Varying a nanobody against a Rieske domain protein

The starting design is a nanobody that lays its CDR3 loop along a strand of its target, a Rieske domain-containing protein from Alphaproteobacteria. Every structure and binding effect described here is computed, not measured.

Target: MNTDAASYIPLLPLADMPDGSVLAVEAAGRSIMLCHFEGRIHALDNMCSHAQEPLACGRMRLGWIACPAHGARFDLETGEALTGPASDPIATYAVRVVDGMIEVAI

Starting nanobody: QVQLVESGGGMVQPGGSLRLSCAASGFTFSDNMMSWVRRAPGKGPEWVSTIFPDGGRTSYADSVKGRFTISRDNAKNTLYLQMNSLKPEDTALYYCATYIVTGGILTIHWGQGTQVTVSS

The two are predicted to dock like this:
């Protein structure tokens, strides 16, 4: 069995992404959202599962981000829809910080 | 439009050396961080090395430290990877990559890759 192990790819310095900020990342036809919240970096799909709208412009608070279209809230750690109108989760991605660099397994 | 064209790959015996080049256009090369990433047969992408815009800060994956040297010539818009003491495990398609931030969006651009084959 060939293991197609995801490897971490450096994206940007942690210093360039202040706490409280959100950054969209476009790679290989994917749109991913990085969120710096309370000292942690989260990586999730940058697409609301209900409205098909990017999430990176949404409001981030209290461990969730709200879709700008209809306010559906998604948990930053799990990607689960916390409120309607969304009911389906969004994908999350493994993230680490190594030597001051944010790295994501995509 | 961003273009990255890798070259310098080939077949070499274990212990040999190769120098890869990446010709860049369509963006301000001297402002952007550059990386080498490789994909071995049957494996996912593996980060190899990164160099910051000023050329003074570099980093390497543990598997290549001491053997590979990343460099850039900002006047020629060219990224390089000097690969010494090559091993069969270094056999892969090598890509150069850059990270462009526009309007709050980070986009990763890749070249077509250049094949490096290390075998006896």
């Amino acid at each position: 069995m060939n293991t197609d192990a995801a490897s971490y790819i450096p994206l940007l310095p942690l210093a360039d992404m202040p706490d409280g900020s959100v950054l969209a990342v476009e790679a290989a036809g994917r749109s991913i959202m990085l969120c710096h919240f309370e000292g942690r970096i989260h990586a999730l799909d940058n697409m609301c599962s209900h409205a098909q709208e990017p999430l990176a412009c949404g409001r981030m608070r209290l461990g969730w981000i709200a879709c700008p279209a209809h306010g559906a809230r998604f948990d930053l750690e799990t990607g689960e829809a916390l409120t309607g109108p969304a009911s389906d989760p969004i994908a999350t991605y493994a993230v680490r910080v190594v030597d001051g660099m944010i790295e994501v397994a995509i | 439009q961003v273009q990255l064209v890798e070259s310098g790959g080939g077949m070499v015996q274990p212990g040999g050396s190769l120098r890869l080049s990446c010709a860049a256009s369509g963006f301000t090369f001297s402002d952007n961080m550059m990386s080498w990433v490789r994909r071995a047969p049957g494996k996912g992408p593996e980060w190899v090395s990164t160099i910051f815009p000023d050329g003074g800060r570099t980093s390497y994956a543990d598997s290549v430290k001491g053997r590979f040297t990343i460099s850039r010539d900002n006047a020629k818009n060219t990224l390089y990877l000097q690969m010494n003491s090559l091993k069969p495990e270094d056999t892969a398609l090598y890509y150069c990559a850059t990270y462009i931030v526009t309007g709050g969006i980070l986009t990763i651009h890749w070249g077509q890759g250049t094949q490096v084959t290390v075998s006896s």

Residues are numbered sequentially along each chain, not by an antibody scheme. Binder G104, L106 and I108 form backbone hydrogen bonds with target A24 and E26, much as neighboring strands do in a sheet. Binder Y99 and W47 lie against target P10, while binder M33 and F52 cover target M101. This design is the first parent, and a mutant replaces the parent only if it is predicted to do better.

The first mutant combines M33V and I108G. In the parent, M33 touches target M101 and I108 rests on target L11 and A27. The predicted effect is neutral, so the parent stays. In a shifted pose, V33 reaches target P13 as well as M101, while G108 only grazes target E26. Binder Y99 loses its hydrogen bond to target P10 but gains contact with I9 and A27, which may offset the losses.

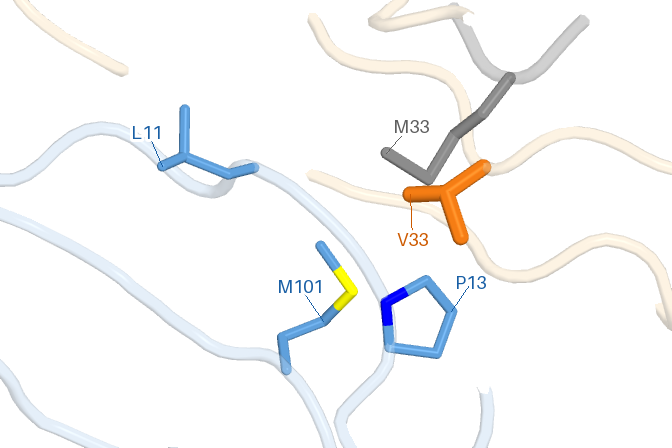
M33V beside target L11, P13 and M101, with the old side chain in gray, the new one in orange and target residues in blue. Here and below, any dashes link polar atoms that lie close in one sampled model; some don't hold up in repeat predictions, and the text doesn't count them.

Next come Y99T and T107P. Y99 hydrogen-bonds to the backbone of target P10 and lies against P10 and L11, while T107 touches target E26. The predicted effect is strongly negative, and no reliable pose emerges. Threonine probably lacks tyrosine's reach, and proline may distort the paired strand, but either change could be responsible.

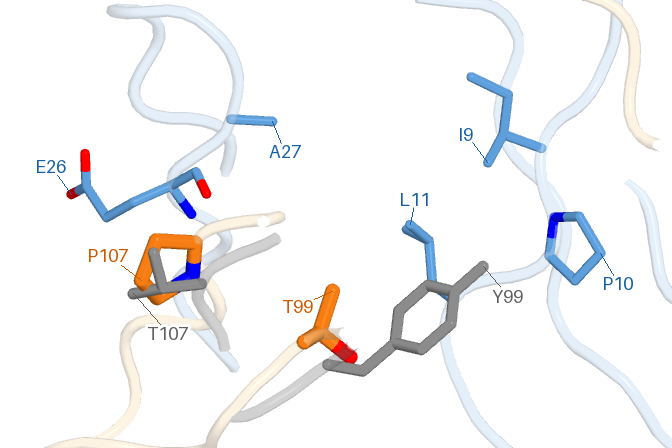
Y99T and T107P laid onto the parent's pose, near target P10, L11 and E26.

G104Y and I108L alter the residues whose backbones pair with target A24 and E26, respectively. Their predicted effect is negative. The mutant cannot be placed with confidence, so contacts offer no explanation, although the loop may need glycine's flexibility.

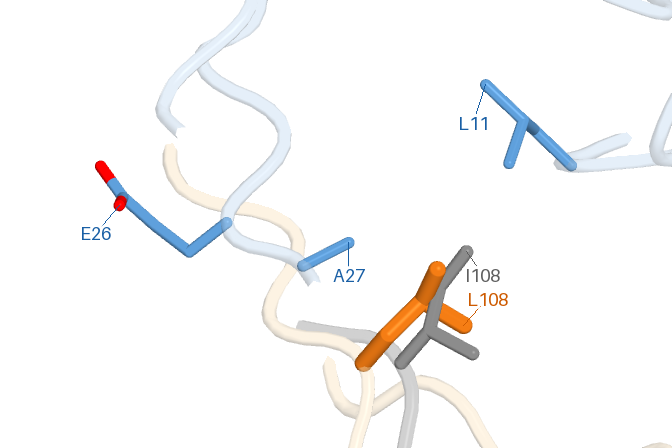
I108L beside target L11, E26 and A27.

Y99F removes the hydroxyl from the tyrosine bonded to target P10, and its partner L106R replaces a leucine lying among target L12, L23 and V25. The pair has a strongly negative predicted effect and leaves the pose uncertain. Burying a charge among those nonpolar residues is likely to be costly, though the missing hydroxyl may contribute.

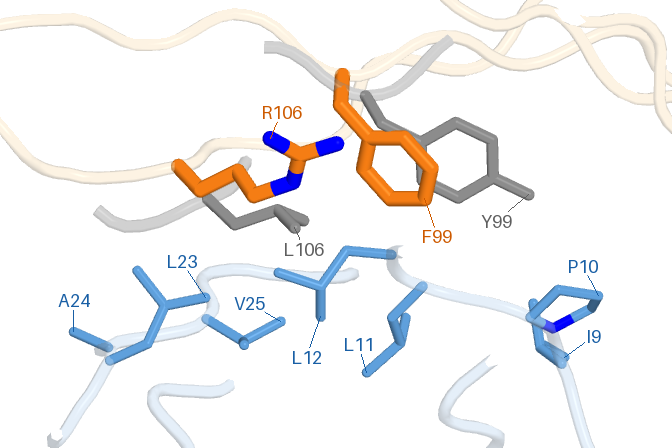
L106R and Y99F laid onto the parent's pose, near target P10, L12, L23 and V25.

Another mutant joins T107R, at the contact with target E26, to I108L, over target L11 and A27. The predicted effect is negative, with no dependable pose to show whether arginine pairs with the glutamate. Both mutants containing I108L fall behind the parent, which casts suspicion on leucine without isolating it.

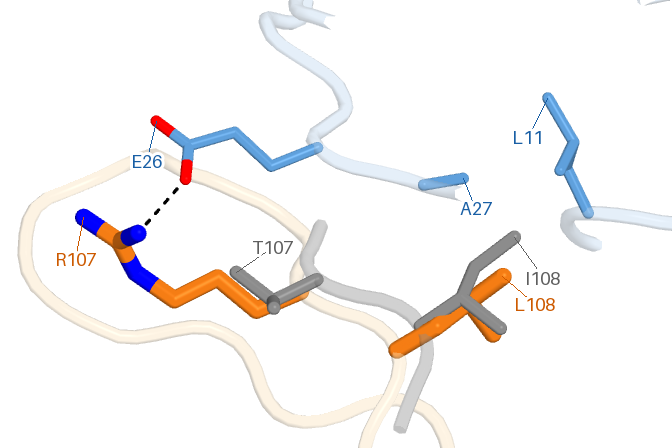
I108L and T107R beside target L11, E26 and A27.

T50I changes a single CDR2 residue that only brushes target P10. The prediction is essentially unchanged, and the parent is kept. I50 makes slight contact with target M101, and binder M33 gains contact with target P13. In this pose, position 50 seems too peripheral to matter much.

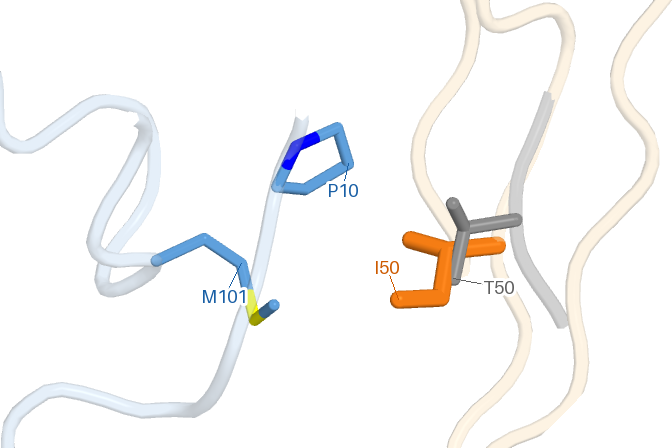
T50I beside target P10 and M101.

L106H and T107N replace the leucine against target L12, L23 and V25 and the threonine against target E26. Here the predicted effect is strongly negative, and the binder finds no convincing placement. Histidine, like arginine, is probably too polar for this patch, although neither is tested alone.

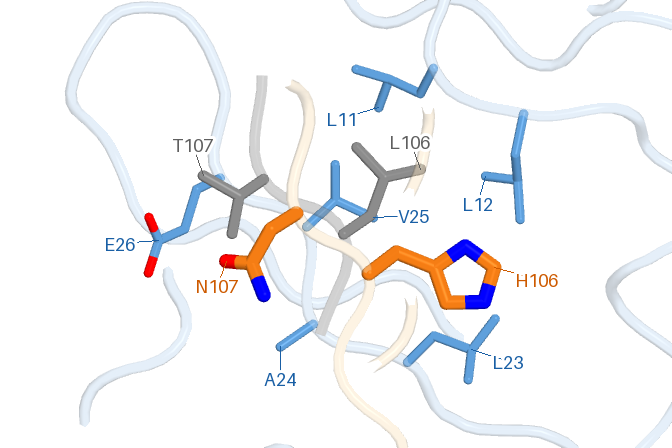
L106H and T107N near target L12, L23, V25 and E26.

M33N and T107S shorten the side chains that touch target M101 and E26, respectively. The predicted effect is positive, and this mutant becomes the parent. N33 hydrogen-bonds to D16 on a target helix, while S107 keeps only a light touch on E26. The pose shifts, bringing binder W47 against target D99 and M101 and giving binder D62 a backbone hydrogen bond with D99. In exchange, binder Y99 loses its bond to target P10 and its contact with L11, and binder I105 leaves target A24. The new contacts plausibly outweigh the lost ones, but the credit belongs to the two changes together.

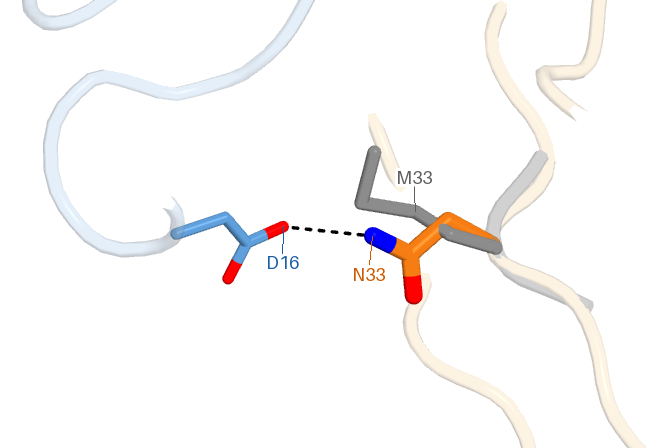
M33N beside target D16, with the old binder laid onto the new pose.

On this parent, F52R replaces a CDR2 phenylalanine that rests on target P13. The change has a positive predicted effect and is carried forward. R52 forms a salt bridge with target D16. Because nothing else is changed, the gain belongs to arginine, whose long, positively charged side chain appears well suited to reaching the aspartate.

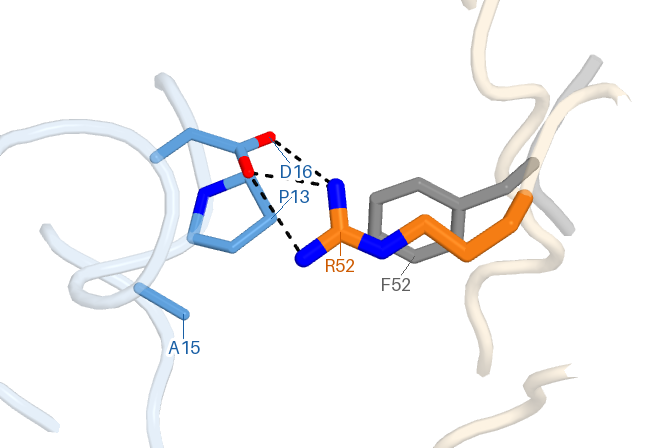
F52R beside target P13, A15 and D16.

N33Y and R52Y put tyrosines in place of two partners of target D16, one hydrogen-bonded and one salt-bridged. The result is a strongly negative predicted effect, with no trustworthy pose. Tyrosine cannot supply arginine's charge, and two large rings may also crowd the site.

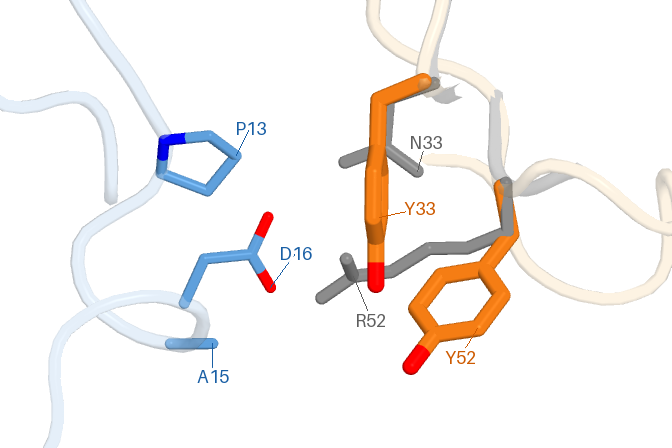
N33Y and R52Y laid onto the parent's pose, near target P13, A15 and D16.

N33H is then paired with T50I. In the parent, N33 bonds to target D16 and T50 lies just within reach of target M101. The predicted effect is negative. Yet H33 keeps the hydrogen bond and I50 settles against target P13 and M101, so the contacts do not explain the decline.

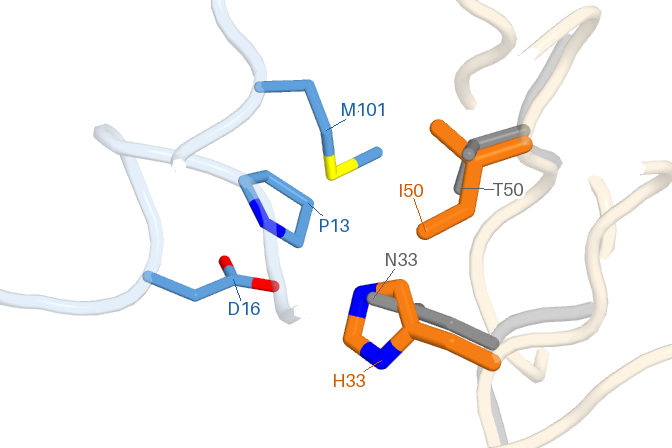
N33H and T50I beside target P13, D16 and M101.

The next mutant carries N33M, replacing the asparagine bonded to target D16, and V101R, at a binder CDR3 position with no consistent target contact. Together they have a positive predicted effect, and both pass into the parent. M33 lies against target P13, and R101 just reaches target L23. Binder P45, I105 and I108 gain contacts with target M1, A24 and V25, respectively, while binder Y99 loses a hydrogen bond to target D16 and binder L106 leaves V25. With R52 already engaging D16, position 33 may be more useful for nonpolar packing, but its share cannot be separated from that of R101.

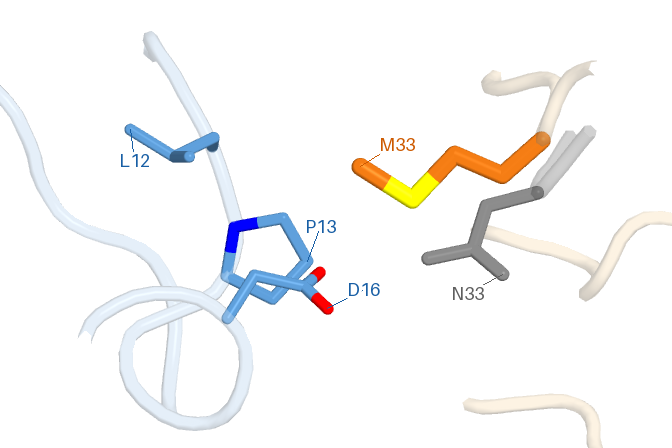
N33M beside target L12, P13 and D16.

M33T, made alone, shortens the side chain now lying on target P13. Its predicted effect is strongly negative. T33 has no lasting contact with the target. Binder P45 and W110 also lose target M1 and binder I108 loses target A27, although binder L106 regains target V25. Threonine seems to offer neither the packing seen with methionine and valine nor the hydrogen bond seen with asparagine.

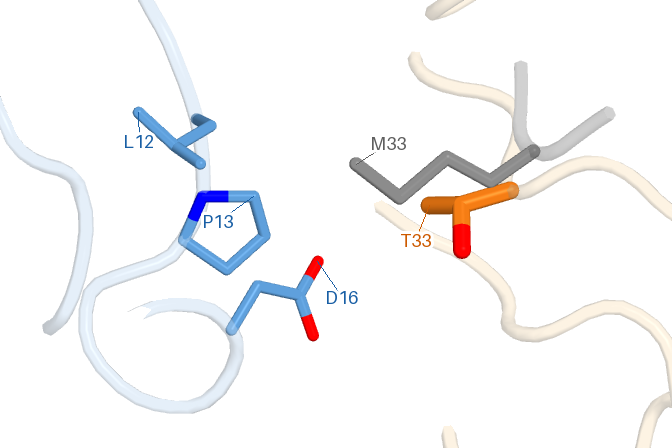
M33T beside target L12, P13 and D16.

Within CDR3, R101P replaces the arginine that skims target L23, and I105M replaces the isoleucine against target A24 and E26. The predicted effect is negative. P101 makes no regular target contact, while M105 keeps the isoleucine's contacts and adds target V25. However, binder L106 loses target L12 and binder I108 loses target A27, suggesting that one or both changes unsettle the loop.

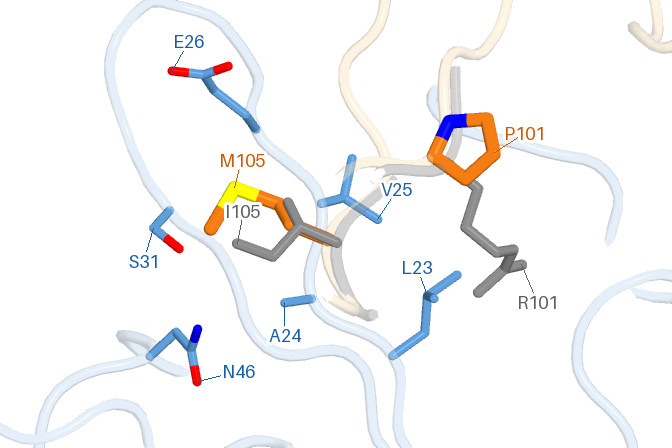
I105M and R101P near target L23, A24, V25 and E26.

R52N and I105D alter the arginine paired with target D16 and the isoleucine against target A24 and E26. For this mutant the predicted effect is strongly negative. N52 no longer holds the target, and D105 barely reaches target L23 and A24. The pose shifts, restoring some starting contacts of binder M33 and Y99 at the expense of framework contacts by P45 and W47. Both the lost salt bridge and a negative charge placed near E26 are plausible causes.

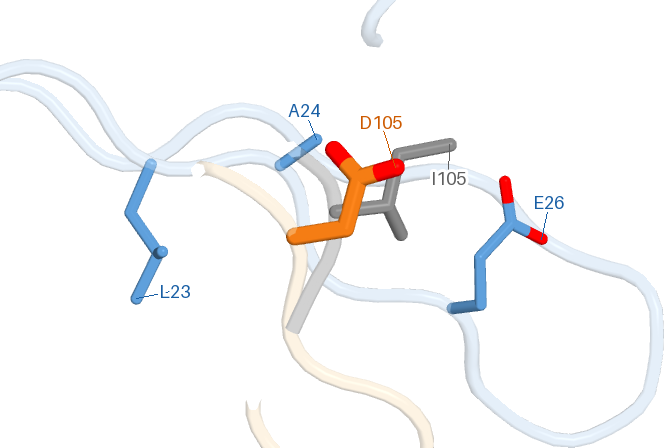
I105D beside target L23, A24 and E26.

M33W exchanges the methionine on target P13 for tryptophan. The predicted effect is strongly negative, and the pose is unresolved. The rigid double ring is probably too bulky, a reading consistent with the earlier mutant carrying tyrosine here.

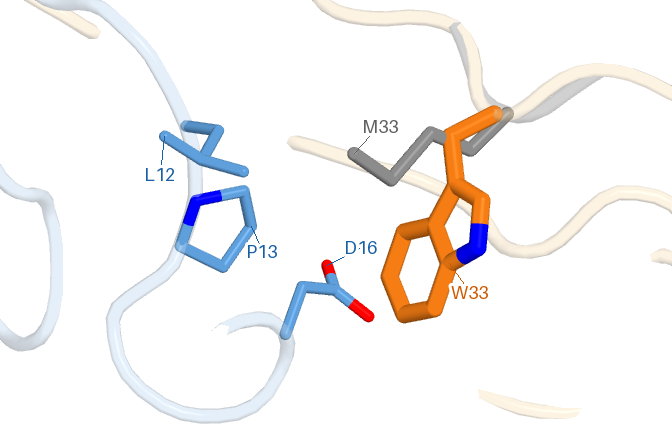
M33W laid onto the parent's pose, near target L12, P13 and D16.

The best design is therefore the parent established by N33M and V101R. It differs from the start by F52R, V101R and T107S, with methionine back at position 33. It is predicted to do far better than the start, although its modelled interface carries only moderate confidence.

Final nanobody: QVQLVESGGGMVQPGGSLRLSCAASGFTFSDNMMSWVRRAPGKGPEWVSTIRPDGGRTSYADSVKGRFTISRDNAKNTLYLQMNSLKPEDTALYYCATYIRTGGILSIHWGQGTQVTVSS

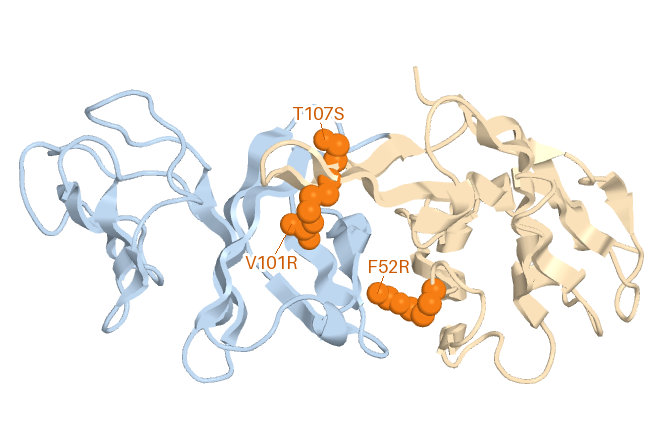
The whole final complex, with the target in pale blue, the binder in pale orange and side chains that differ from the start as orange spheres.

For this target, the predictions favor a CDR3 strand whose backbone pairs with target A24 and E26 and whose side chains are largely nonpolar. Binder I105 lies over those two residues, L106 against target L12 and L23, and I108 against target L11, V25 and A27, though glycine at 108 is tolerated in one pairing. Binder Y99 adds aromatic packing on target L12, and framework residues P45, W47 and W110 extend the interface over target M1, I9, P10 and M101.

The clearest preferences, each isolated by single changes, are arginine at binder position 52 to pair with target D16 and, alongside it, a flexible, nonpolar methionine at 33 to cover target P13. Binder R101 and S107 are favored only as members of pairs. The predictions argue against threonine or a large ring at 33 and, less certainly because the changes come in pairs, against polar or charged residues at 106, an acid at 105 and proline at 101 or 107.